User: The target is an HTH deoR-type domain-containing protein from Lactobacillales.

Target sequence: MAESRLFRILYLLLEKGSTTAPELARLFEVSVRTIYRDIERLSMAGIPLYSIPGKTGGIFLMKDFVLELIFFKLRK

Starting nanobody: EVQLQASGGGLVQAGGSLRLSCAASGSVDGILGWAWYRQSPGKERELVAKSDDDRTEYADSVKGRFTISNDAAKNTVDLQMNSLKPEDTAVYYCNAEAFFLGYGSARIQDVWGQGTQVTVSS

Folding the sequences together gives this model.
């Protein structure tokens, strides 16, 4: 469901550091619009996502916050 | 910064056809959907056609005559206008629902293009 998909996206980003909305849409068999809304929800939850200028389409996770913040936020 | 550039307007006789095109340029992290609006003098801007998630919606006044289509690879949207009538005379605006991912912040925001004039003479 949506909550499970959010955790799976986050885990993928923890493992790989980056992804794209089309890649996630194919992986989870949902629309790209659904993925953009998921990314918005993760960002609102305080997950430090960003893009790199000149690399349009990439969704990146900051490495430094990752383990401690994720366990804290997701256990709510 | 994202800019939408609309083109394809002009003067056409009633019964004729025009194809409007709109392209997105600049920094955008995604486009969720496209729309065309129009505004005649003294009237409010009205929705003409909308496309998102493989769904389309048309104003009743243009159903069967206008077709919206997009090309995700080029970040463009077109409006094919057939069987044009004088009442279709208006400035036509493209609109995109754009996704922006900043540092620690994500947002979805409407972006508007400059209008293109369509004039249909009888």
């Amino acid at each position: 469901m949506a909550e499970s998909r959010l955790f799976r996206i986050l885990y993928l980003l923890l493992e790989k550091g980056s992804t794209t909305a089309p890649e996630l849409a194919r992986l989870f068999e949902v629309s790209v619009r659904t993925i953009y809304r998921d990314i918005e929800r993760l960002s609102m939850a305080g997950i430090p996502l960003y893009s790199i200028p000149g690399k349009t389409g990439g969704i990146f996770l900051m490495k430094d916050f990752v383990l401690e913040l994720i366990f804290f936020k997701l256990r709510k | 910064e994202v800019q939408l550039q609309a083109s394809g307007g002009g003067l056409v006789q009633a019964g004729g056809s025009l194809r409007l095109s709109c392209a997105a340029s600049g920094s955008v992290d995604g486009i969720l959907g496209w729309a065309w609006y129009r505004q005649s003098p003294g009237k409010e801007r009205e929705l003409v056609a909308k496309s998102d998630d493989d769904r389309t919606e048309y104003a009743d006044s243009v159903k069967g005559r206008f077709t919206i289509s997009n090309d995700a690879a080029k970040n463009t949207v077109d409006l094919q206008m057939n069987s044009l009538k004088p009442e279709d005379t208006a400035v036509y605006y493209c609109n995109a629902e754009a996704f922006f991912l900043g540092y620690g912040s994500a947002r979805i925001q409407d972006v508007w293009g400059q209008g293109t004039q369509v004039t249909v003479s009888s």

Expert: Every structure and every effect on binding discussed here is computed, not measured.

User: The first round mutates the nanobody's CDR3 with G104→M. What happens?

Expert: G104 makes a backbone-to-backbone hydrogen bond with target L49. The mutant scores about level with the starting design, which remains the template, meaning the best design so far. Methionine rests against target G46 and P48 in place of that bond, possibly an even trade.

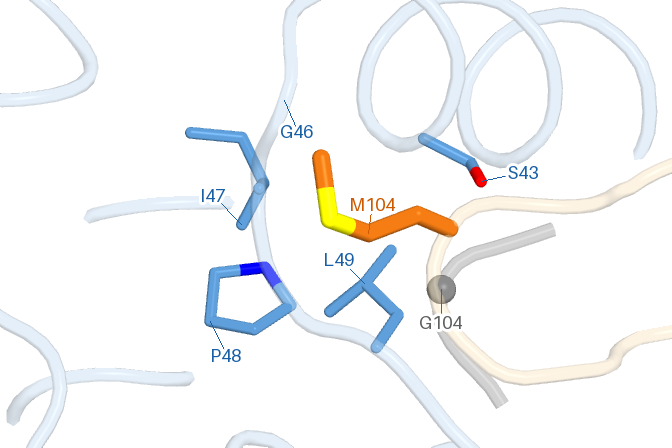
G104→M, with the old residue in gray, the new one in orange, and target residues including G46, P48 and L49 in blue. Throughout, dashed lines are the polar contacts of just the one model drawn; the discussion ignores those that don't recur across predictions.

User: What about Y103→E, next door?

Expert: Y103 lies against target M62. The modelled interaction is essentially unchanged, and the template stays. Glutamate only grazes target L49, Y50 and M62, suggesting that the ring's contact is dispensable.

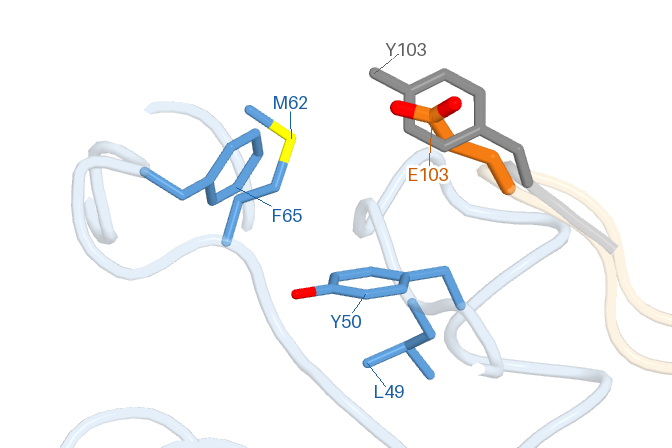
Y103→E beside target L49, Y50 and M62.

User: And L32→P, in CDR1?

Expert: L32 sits against R33 and Y36 on a target helix. Predicted binding holds steady, so leucine stays. Proline keeps both contacts and adds target V32; a compact nonpolar residue seems an adequate substitute.

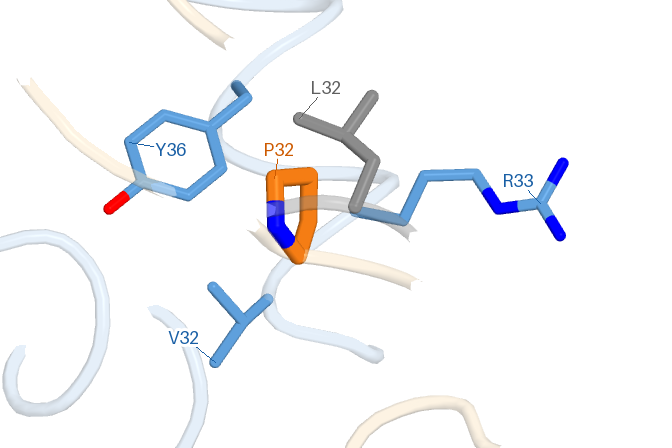
L32→P with target V32, R33 and Y36.

User: What does D29→F do in the same loop?

Expert: D29 only brushes target Y36, S51 and G57. The mutation is predicted to boost binding and enters the template. Phenylalanine settles against those residues and also target G58 and I59. Glycines leave the backbone exposed, and a flat ring probably covers that surface and its hydrophobic neighbours better than a short, charged side chain.

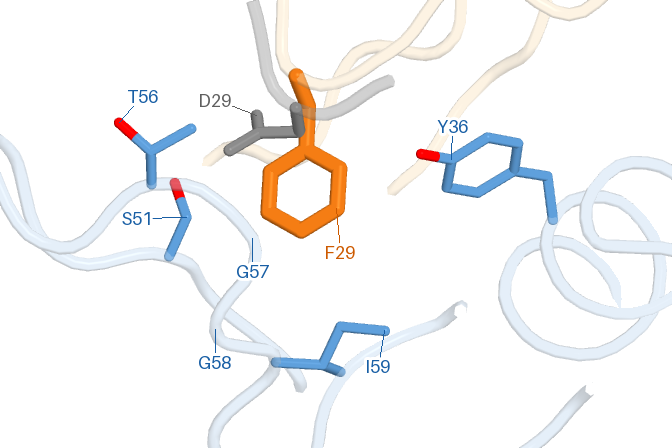
D29→F among target Y36, S51, G57, G58 and I59.

User: How does D53→Y fare, in CDR2?

Expert: D53 hydrogen-bonds to target S31 and leans on R33. The mutant scores far below the template and is dropped. No reliable bound arrangement emerges, so there are no new contacts to interpret; tyrosine may be too bulky here.

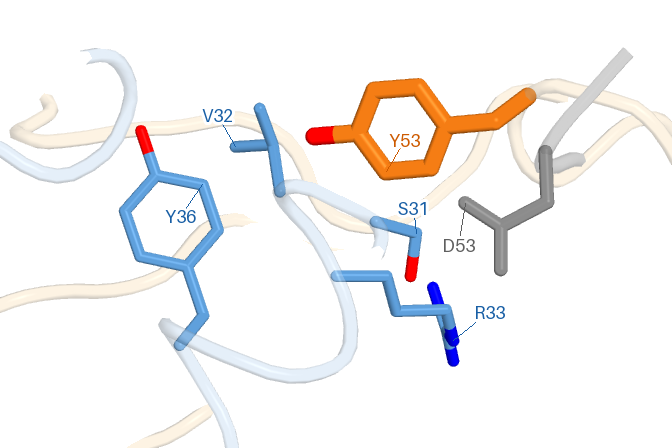
D53→Y near target S31, V32 and R33.

User: Back in CDR3, what comes of Y103→N?

Expert: In this template, Y103 contacts target Y50 and M62. The modelled interaction gets stronger, and N103 is carried forward alongside F29. Asparagine merely skims Y50, but binder S105 gains a backbone hydrogen bond with target L49. The benefit may come from how the loop settles, since removing the ring with glutamate makes no difference in the starting design.

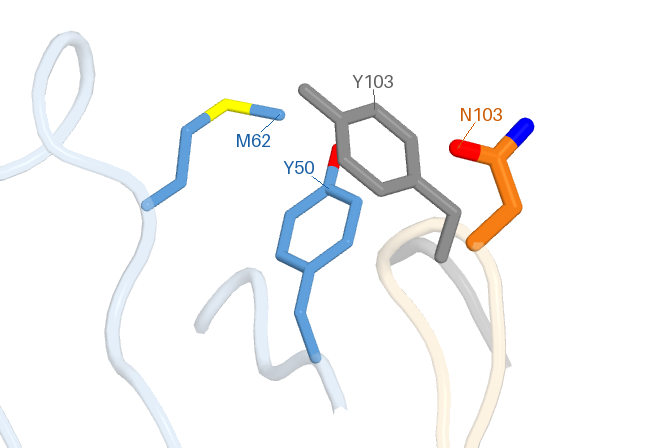
Y103→N with target Y50 and M62.

User: What happens with F29→D?

Expert: F29 covers target Y36, S51, G57, G58 and I59. This reversal is predicted to diminish binding, so phenylalanine stays. Aspartate makes a backbone-mediated hydrogen bond with Y36, which apparently cannot replace the ring's broad contact.

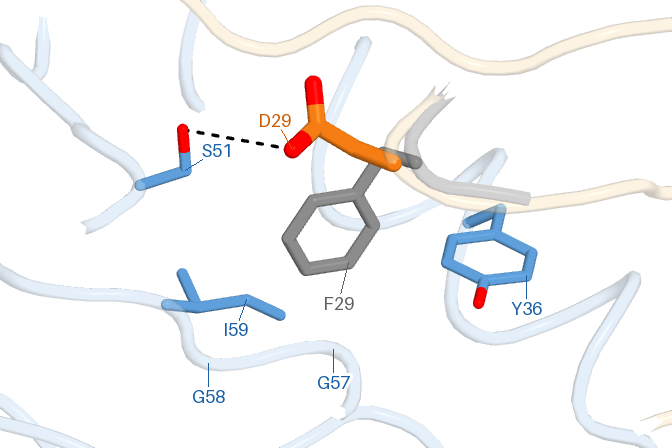
F29→D beside target Y36, S51 and G57 to I59.

User: And L101→D, in CDR3?

Expert: L101 nestles among target L49, Y50, S51 and I59, with a backbone hydrogen bond to S51. The modelled interaction gets much weaker, and the mutation is discarded. The nanobody can no longer be placed with confidence, plausibly because burying a charge in this largely hydrophobic patch is costly.

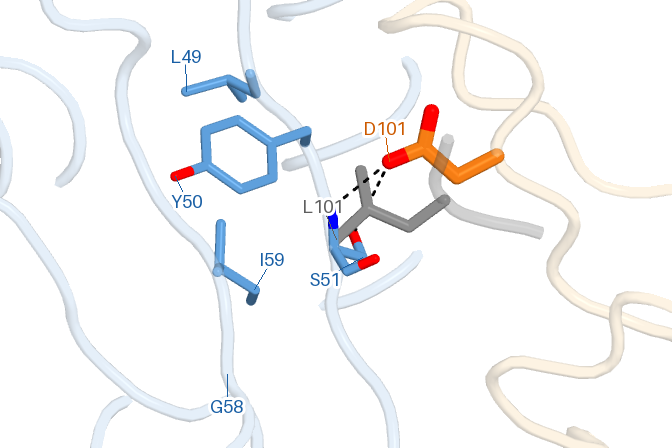
L101→D among target L49, Y50, S51 and I59.

User: This round tries G104→S. What follows?

Expert: G104 pairs with the backbone of target L49. The mutant scores far below the template, so glycine stays. Serine keeps that bond, but binder S105 loses its own to L49. Methionine is tolerated in the starting design, which lacks the S105 bond, so glycine's flexibility may matter specifically in the present loop arrangement.

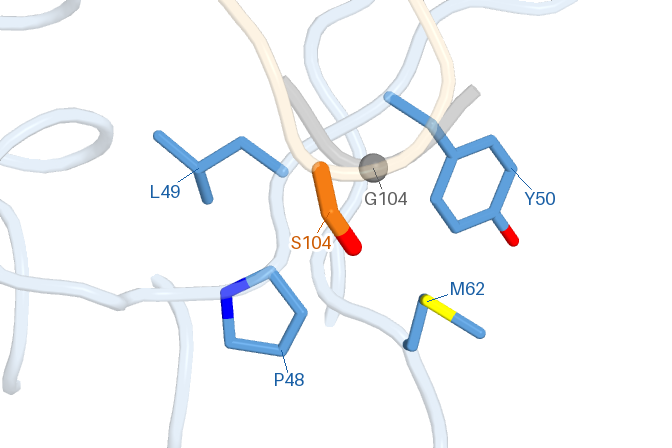
G104→S near target P48, L49 and Y50.

User: What is the effect of L32→F?

Expert: L32 touches target R33 and Y36. The mutation is predicted to diminish binding sharply and is left out. The complex is too uncertain to describe, but a site that accepts leucine or proline may lack room for an aromatic ring.

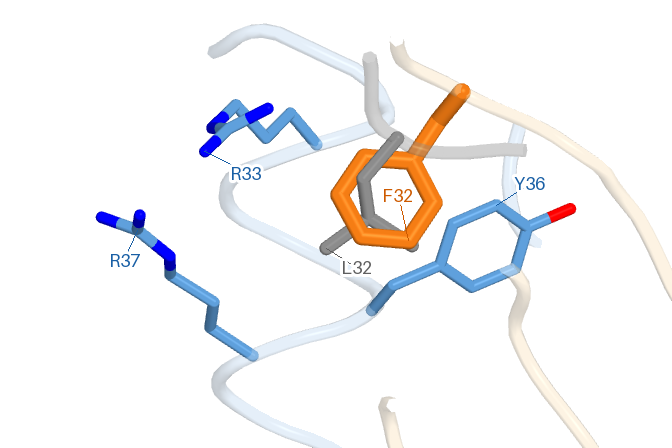
L32→F with target R33, Y36 and R37.

User: How about F29→I?

Expert: F29 spans the patch between target Y36 and I59. Isoleucine scores far below it, leaving the template as it is. No dependable binding position is found. Hydrophobicity alone seems insufficient, and the ring's reach or flatness probably matters.

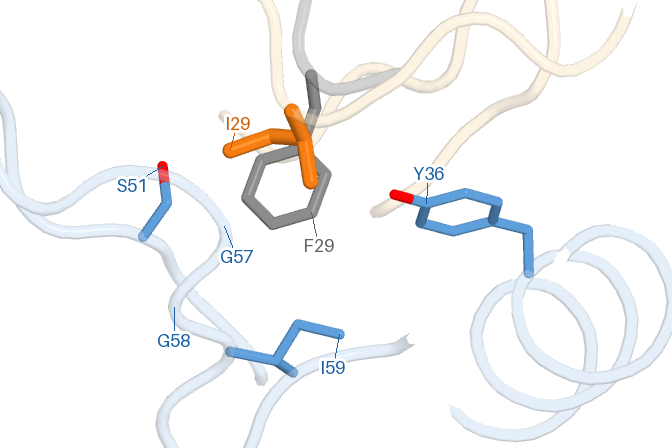
F29→I among target Y36, S51 and G57 to I59.

User: What does D53→S do?

Expert: D53 rests against target S31. Predicted binding is about the same, and aspartate stays. Serine makes only glancing contact with target S31 and R33, suggesting that the negative charge is not essential.

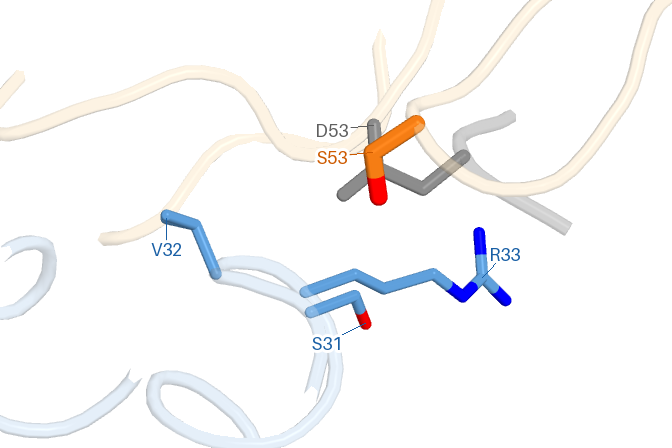
D53→S near target S31, V32 and R33.

User: And R107→K, in CDR3?

Expert: R107 hardly reaches target E40. The mutant scores level with the template and is not adopted. Lysine likewise just brushes E40, while binder A106 gains contact with target I39. Exchanging positive side chains at the interface's edge probably changes little.

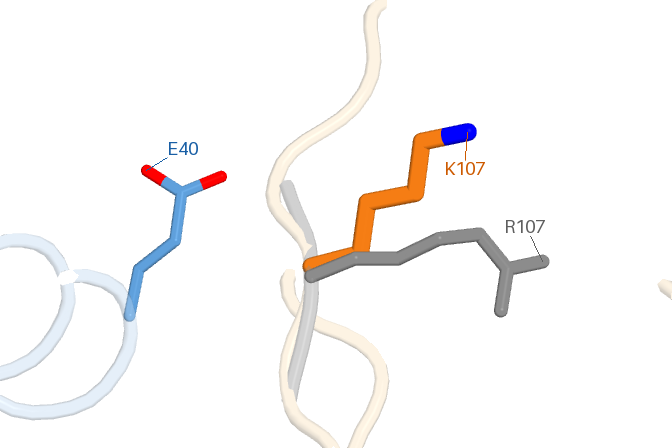
R107→K beside target E40.

User: What comes of F29→V?

Expert: F29 lies across target Y36, S51 and G57 to I59. The modelled interaction gets far weaker, so phenylalanine is retained. As with isoleucine, the bound arrangement is uncertain; a short, branched side chain presumably cannot cover the same surface.

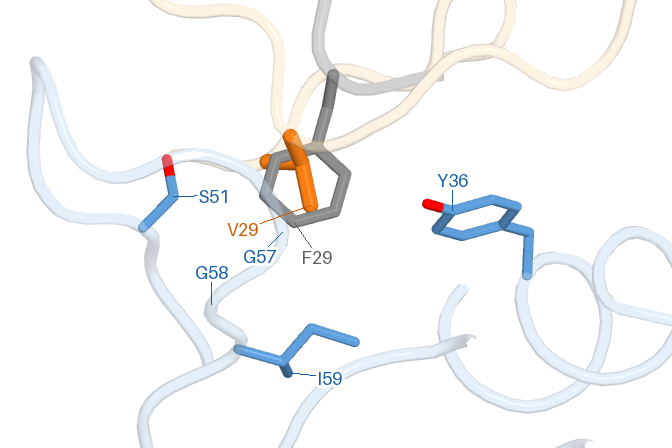
F29→V with target Y36, S51 and G57 to I59.

User: How does D53→R turn out?

Expert: D53 contacts target S31. The mutation is predicted to diminish binding greatly and is rejected. Arginine only grazes target V32, and binder E97 loses its salt bridge with target R37. Bulk is a likely cause, given that tyrosine also fares badly and serine is tolerated; repulsion from target R33 may add to it.

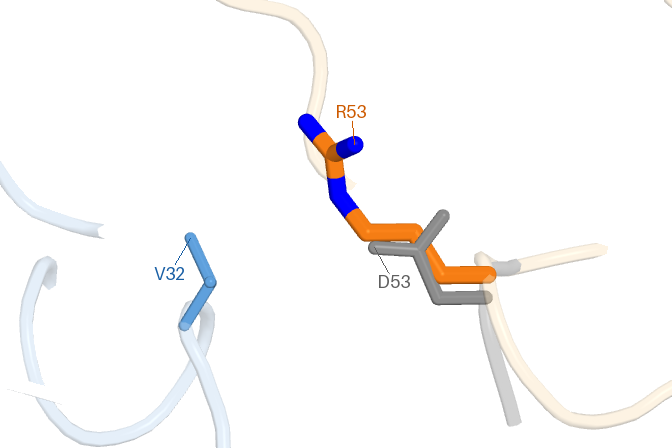
D53→R near target V32, with the previous binder superimposed on the new pose.

User: What about S105→Y, in CDR3?

Expert: S105 shares a backbone hydrogen bond with target L49. The modelled interaction scarcely shifts, and serine stays. Tyrosine preserves the bond, probably because it involves only main-chain atoms.

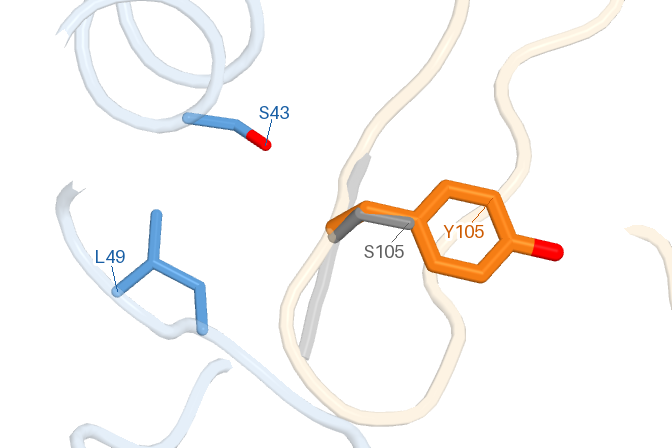
S105→Y with target S43 and L49.

User: And F99→L, in the same loop?

Expert: F99 presses against target Y36 and I39. The mutant scores above the template and replaces it. Leucine keeps the Y36 contact, while binder A106 now meets I39. The smaller side chain may let CDR3 fit more comfortably against the helix.

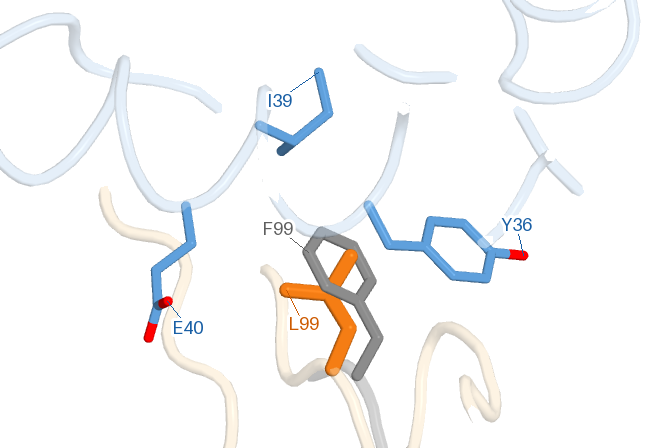
F99→L beside target Y36, I39 and E40.

User: What happens with L32→M?

Expert: L32 now contacts target R33, Y36 and R37, with a backbone hydrogen bond to R33. The modelled interaction gets weaker, so leucine stays. Methionine keeps these contacts, and binder L99 gains one with target I39. However, binder L101 loses its bond to target S51 and its contact with I59, and binder S105 loses its bond to target L49. The longer side chain may shift the nanobody enough to loosen CDR3.

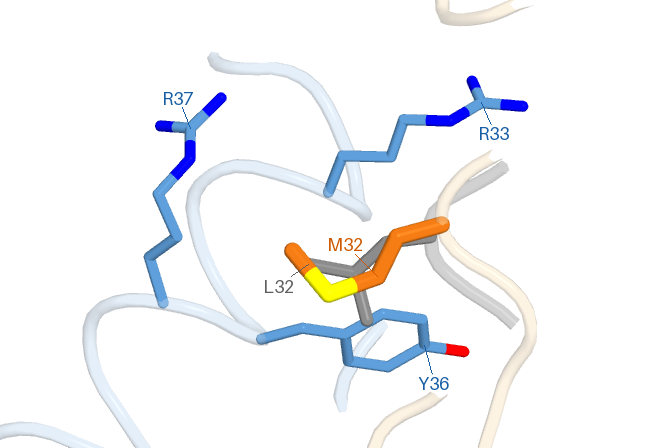
L32→M with target R33, Y36 and R37.

User: Which design comes out best overall?

Expert: The template carrying D29→F, Y103→N and F99→L scores far above the starting nanobody, and its interface is predicted with confidence.

Its sequence: EVQLQASGGGLVQAGGSLRLSCAASGSVFGILGWAWYRQSPGKERELVAKSDDDRTEYADSVKGRFTISNDAAKNTVDLQMNSLKPEDTAVYYCNAEALFLGNGSARIQDVWGQGTQVTVSS

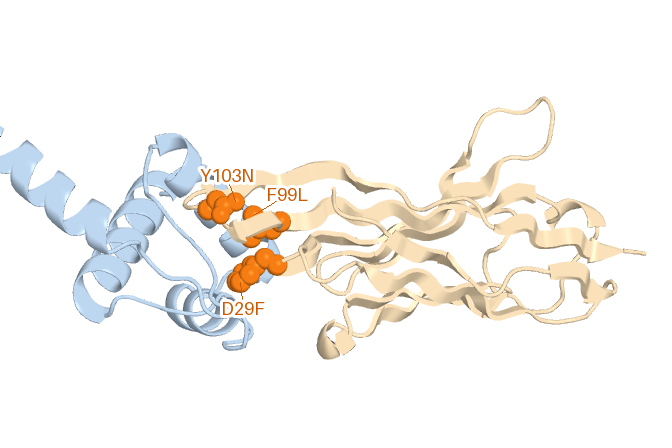
The whole final complex, with the target in pale blue, the binder in pale orange and the mutated side chains as orange spheres.

User: What does this target want from a binder?

Expert: The predictions favor nonpolar side chains of particular shapes: a flat aromatic ring at binder position 29 over target Y36 and G57 to I59, leucines at 32 and 99 against the helix around Y36, and leucine at 101 among target L49, Y50 and I59.

Polar contacts surround these. Binder D52 and E97 form salt bridges with target R33, and E97 also with R37, while binder A106 and I108 meet the helix through packing and backbone hydrogen bonds, though no round varies these positions. Binder G104 and S105 bond to the backbone of target L49, an arrangement favored with asparagine at 103 and glycine at 104. Binder position 53 appears to need a small side chain, whereas 105 and 107 tolerate the substitutions tried.

In the binder, the predictions argue against aspartate, isoleucine or valine at 29, phenylalanine or methionine at 32, bulky residues at 53, a negative charge at 101, and serine at 104.